A phenylalanine on a strand of the target, a bacterial GRAM domain-containing protein, lies against side chains from two helices of the starting design, an 83-residue minibinder.

Target: MKTPFQIDERLIKQGGANLQRGIETVGGQLYLTNQRLVFESHRLNVQTGAVIIPISKIVSVKACWTKFLNIIPLLPNSISVSTSDNQIYALVVFNRNEWLSAITAQRG

Starting design: GLSPAQILRLFYRFMRNNQEMMVDELREERRRRRRRRRGGGDDDDDEYSDSQFELIQELMQAAQSNDNPAEILDILKELLDNA

Folding the sequences together gives this model.
């Protein structure tokens, strides 16, 4: 993880993921720590930044469909992360039930 | 609106970014379907209908051949209509 760890932060899970932004998809790596959910795009640079979601700001995490053009559901392999600042992140992942379980365990 | 050519360009870009994960998900769904299930580890709320699963497999095959742009558009329309 290129994003610097915080004090007492440890890595729980990582894997390849795609972040869906409207009709576009951004490939990268998703990390779960005991403190944050972090997405780093493969084209990450100092100006682009990572998507950093403190676990304390996660309001819900749910299974959802991966959609083409944001309207055509293709596969049930995404998770939807909603935050307290009214952001919604749709992430295409491998083995999404493992991700849902891991994130829920850290929220507890 | 998007033209058919624009839709195809976006679809091939989408596939380039998602193909590995889509192949993995379809493989897992085939494994689930081969097992005769009476109970246990399949609690995915977003299960495919049989027709949707067949259309997605056809879409993947058409995308791999790269010779069937009209078929890709037809399958995408059918998936949208069945959504």

This residue, target F68, adjoins a hydrophobic stretch from L69 to P76. Binder helix 1 runs past it to target N18 and F94, while helices 2 and 3 and a loop also contact the site. All structures are models, and every binding outcome is predicted from them, not measured. Each candidate is compared with the best design so far, called the template.

E25D+Y48F scores below the template. The shorter acid in helix 1 trades target L75 for P76 and hydrogen-bonds to N77. Loop residue 48, without its hydroxyl, keeps target W65 but exchanges L75 and P76 for P73. The binder repositions, losing helix 1 contacts with target I23 and T25, and neither mutation can be blamed alone.

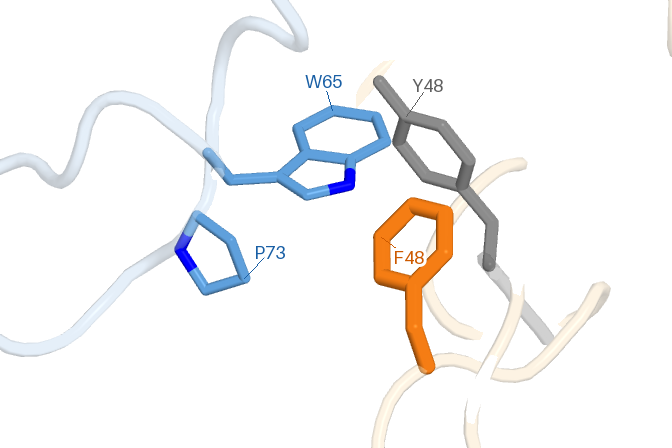
Y48F near target W65 and P73, with the old binder overlaid on the new pose, the old side chain gray, the new one orange and target residues blue. Dashes in these pictures mark polar contacts in a single prediction; the text counts only contacts that most of the models share.

With F14W, the modelled interface is essentially unchanged. The larger ring in helix 1 retains target T66, F68 and L74 but loses K67, suggesting room for extra bulk but no reward. The template stays.

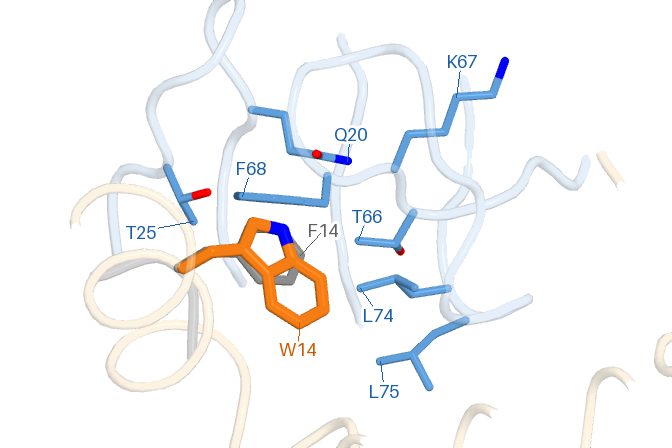
F14W among target T66, K67, F68 and L74.

D24F improves the modelled interface. The helix 1 aspartate touched target F94, whereas the phenylalanine reaches both F94 and N95. An aromatic neighbor probably suits the target's ring better than a charge does. Binder Y48 also gains a hydrogen bond to the backbone of target L74. This candidate becomes the template.

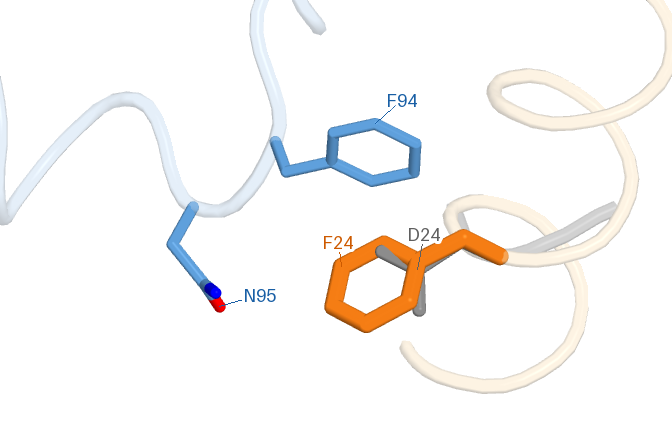
D24F beside target F94 and N95.

L80I scores level with the template and is not kept. This helix 3 residue holds target I72 but releases I71, and binder A83 leaves target P73. A new contact from binder L79 to target I72 may compensate.

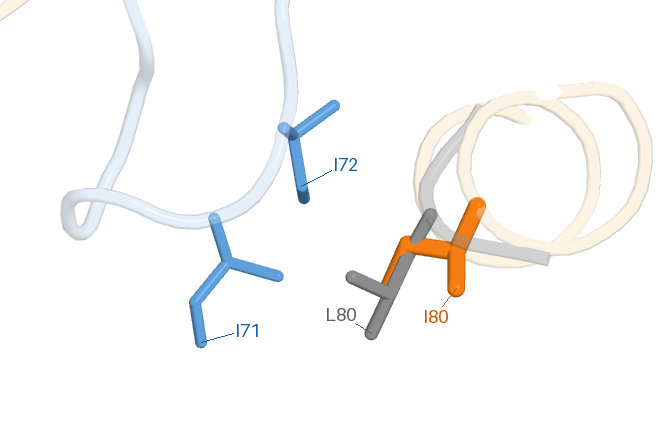
L80I beside target I71 and I72.

Under F24D+L59K, the modelled interface deteriorates sharply. The restored aspartate loses target F94 and N95, and the lysine in helix 2 loses the leucine's marginal contact with target L74. The binder moves, giving up target I23, T25 and L69. Undoing the favorable F24 probably contributes, but the lysine's share is unresolved.

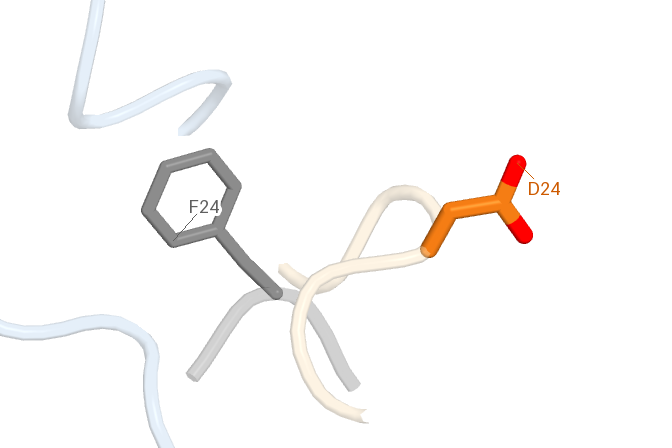
F24D, with the old binder overlaid on the new pose and no target residue close enough to draw.

E20Y scores far below the template. The helix 1 glutamate lay against target F94, but the mutant cannot be placed reliably, so no contacts explain the loss. Evidently an aromatic residue near target F94 is not favored at every position.

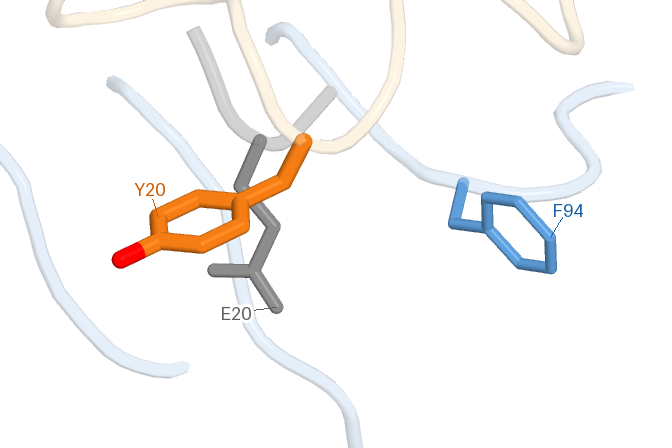
E20Y near target F94.

E20P+Y48M also falls far below the template. Proline loses target F94, while methionine keeps W65 and gains P73 but loses L75, P76 and the hydrogen bond to L74. The binder settles differently, and its N17 separates from target N18 and T25. Proline lacks a backbone hydrogen-bond donor and may distort helix 1, although the pair does not isolate this effect.

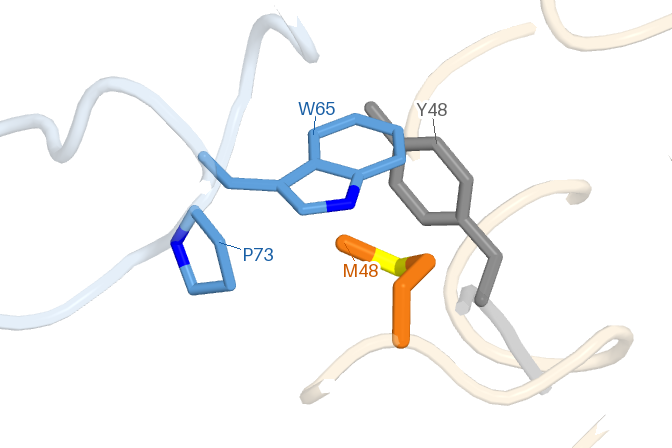
Y48M near target W65 and P73, with the old binder overlaid on the new pose.

The modelled interface deteriorates with L76M. Both side chains in helix 3 touch target F68 and I72, and the hydrogen bond from binder Y48 to target L74 disappears. The contacts explain little, but branched leucine may fit more snugly than flexible methionine.

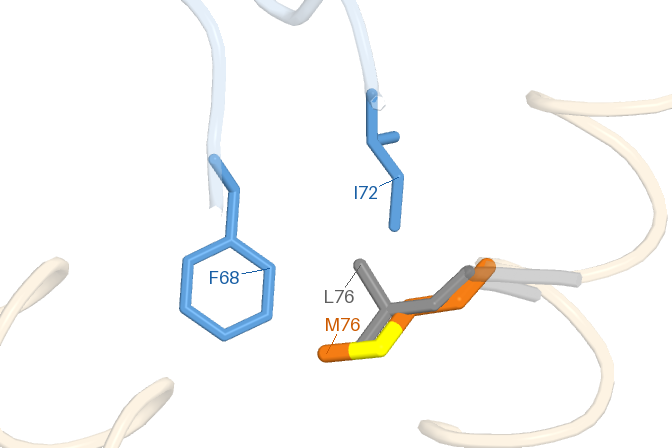
L76M against target F68 and I72.

L10V+L59Y scores well below the template, a large loss. The shorter valine in helix 1 keeps target I23 and F68 but no longer reaches L69, and the tyrosine forms no lasting contact where leucine grazed target L74. Binder L2 also loses target L69, and binder L80 loses target I71. Either mutation could be responsible.

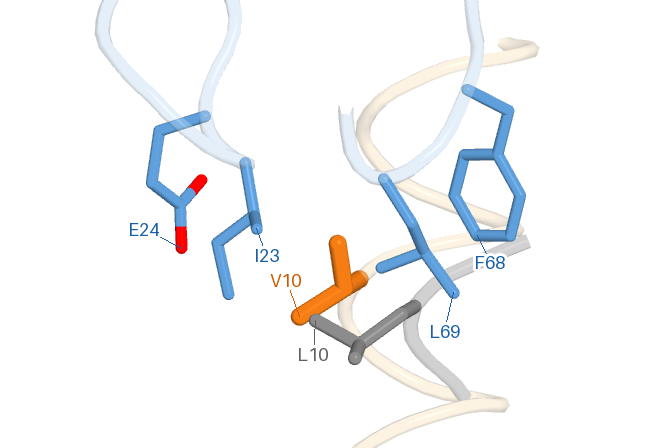
L10V near target I23, E24, F68 and L69.

N18D causes a severe deterioration of the modelled interface. The asparagine in helix 1 hydrogen-bonded to target N18, whereas the aspartate design has no dependable placement. Aspartate removes the amide donor and adds a charge, either of which could disrupt this pairing.

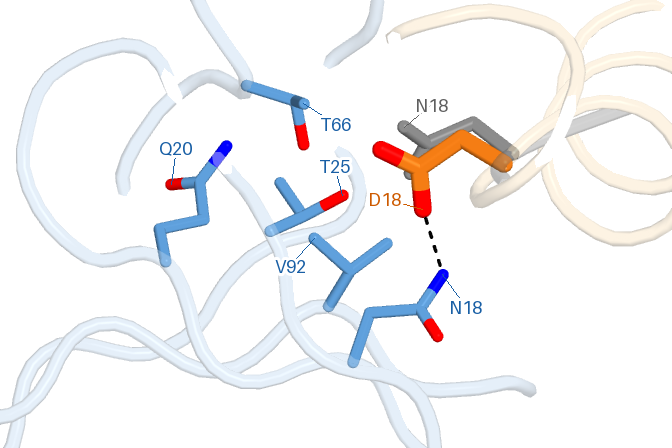
Binder N18D near target N18, Q20, T25, T66 and V92.

F14R scores far below the template. Arginine forms hydrogen bonds to target Q20 and the K67 backbone and touches T25 and F68, but abandons T66 and L74. Since tryptophan is tolerated here, the new polar bonds apparently cannot replace an aromatic ring on this largely nonpolar surface.

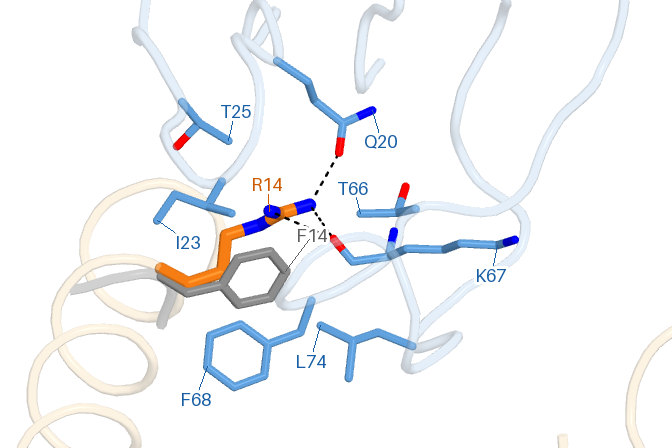
F14R among target Q20, T25, T66, K67, F68 and L74.

M21F scores above the template and is carried forward. In helix 1, phenylalanine retains the methionine's contacts with target A17, N18, V92 and F94 and adds G16 and V93. The flat ring probably covers this strand surface more fully, outweighing the loss of target I23 by binder L10.

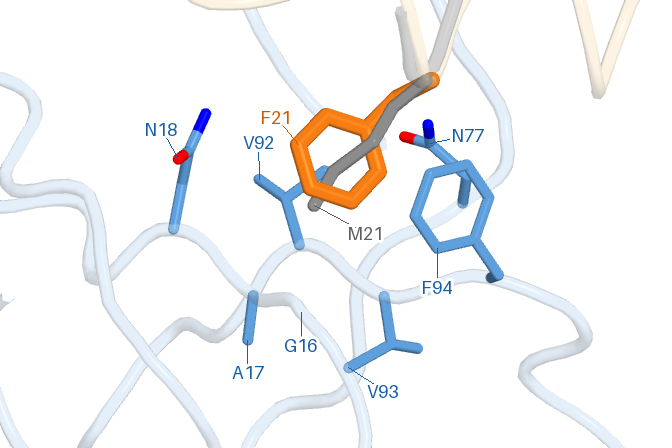
M21F against target G16, A17, N18, V92, V93 and F94.

L10H+I56V makes no appreciable difference to the score, so the template stands. Histidine keeps target F68 and L69 and regains I23, while valine in helix 2 adds target L75 to L74. Binder Y48 and L59 lose their interactions with target L74, which may offset these additions.

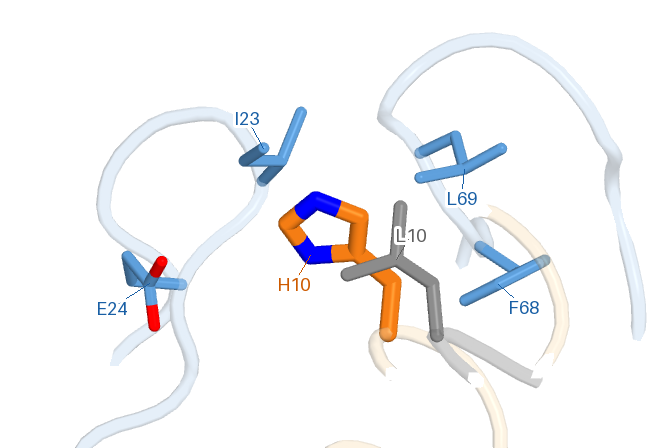
L10H near target I23, E24, F68 and L69.

With M22F+Y48M, the modelled interface improves, and both mutations enter the template. Helix 1 residue 22, which touched only target L75, now also reaches T66, L74 and N77. Methionine 48 keeps target W65 and P76 and gains L75, but forfeits the hydrogen bond to L74. Broader hydrophobic coverage is a plausible cause, though neither mutation is isolated. The result also suggests that proline drove the decline with E20P+Y48M.

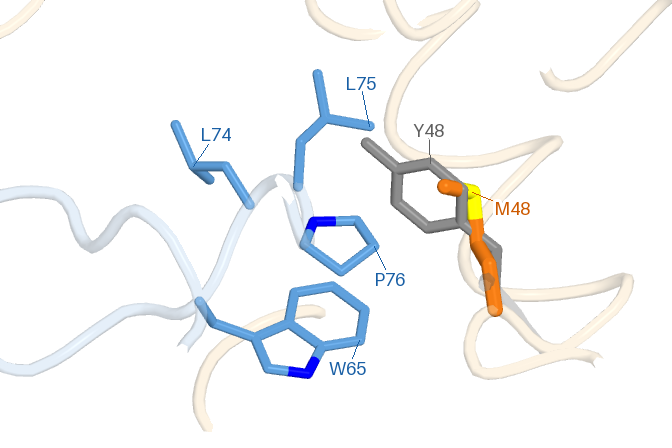
Y48M beside target W65, L74, L75 and P76.

E29Q leaves the score about where it was and is not adopted. The helix 1 glutamate had no persistent target contact, and glutamine only brushes target P76. Charge at this peripheral position seems unimportant.

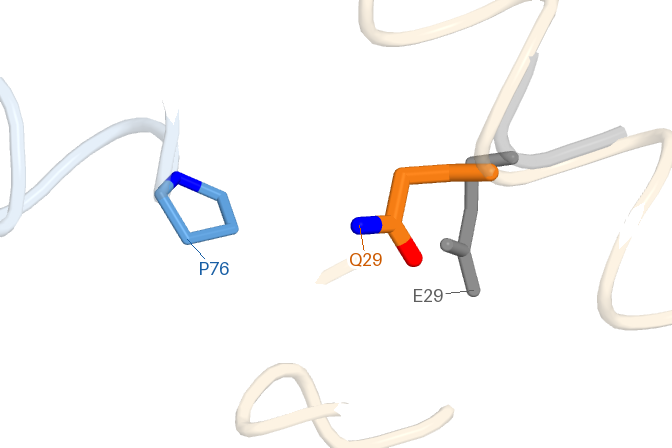
E29Q near target P76.

N17T+L80H scores on a par with the template, which is retained. Threonine in helix 1 preserves the contact with target T25 and the hydrogen bond to target N18, which uses the binder backbone and so needs no particular side chain. Histidine in helix 3 touches target I71 and I72, as leucine did.

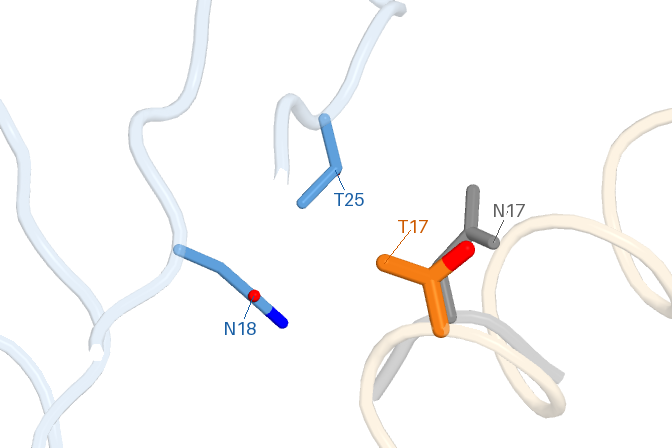
N17T beside target N18 and T25.

L10H+E58Q likewise has a neutral effect on the modelled interface and is not kept. Histidine matches the leucine's contacts with target I23, F68 and L69, and helix 2 residue 58 makes no sustained contact in either form. Position 10 may depend more on reach than on a strictly nonpolar side chain.

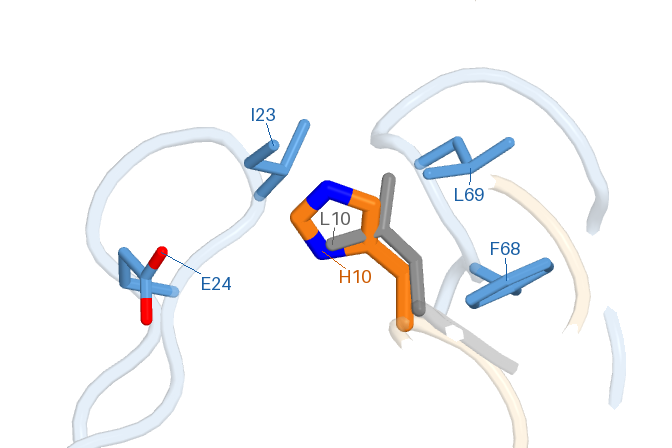
L10H alongside target I23, E24, F68 and L69.

The best design carries M21F+M22F+D24F+Y48M. It scores far above the starting design, and its interface is predicted with confidence.

Final design: GLSPAQILRLFYRFMRNNQEFFVFELREERRRRRRRRRGGGDDDDDEMSDSQFELIQELMQAAQSNDNPAEILDILKELLDNA

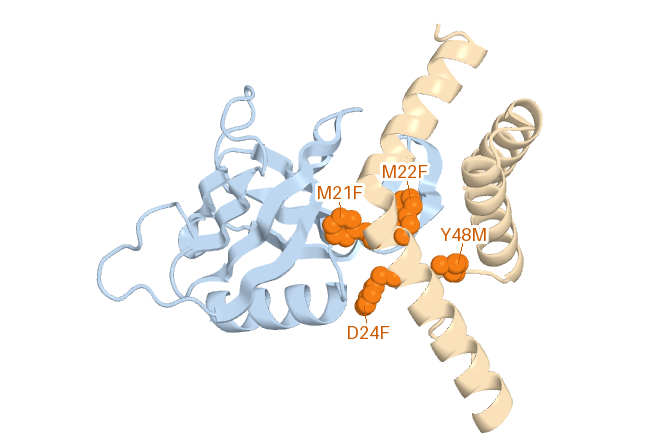
The final complex, with the target pale blue, the binder pale orange and side chains that differ from the start shown as orange spheres.

For this target, the predictions favor a helix bearing several aromatic rings. Binder F21 covers target G16 to N18 and V92 to F94, binder F24 meets target F94 and N95, and binder position 14 suits phenylalanine or tryptophan beside target F68 and L74. Binder F22 and M48 are favored as a pair around target W65, L74 and L75. Leucine is preferred to methionine at binder position 76, against target F68 and I72. The predictions also favor keeping binder N18 for its hydrogen bond to target N18, and binder E20 beside target F94. Binder positions 10, 17, 29, 56, 58 and 80 accept some substitutions without gain.

Within the binder, the predictions argue against arginine at 14, aspartate at 18 or 24, and tyrosine at 20. Proline at 20, lysine or tyrosine at 59, valine at 10 and E25D+Y48F also warrant caution, although these changes score poorly only in pairs and are never tested alone.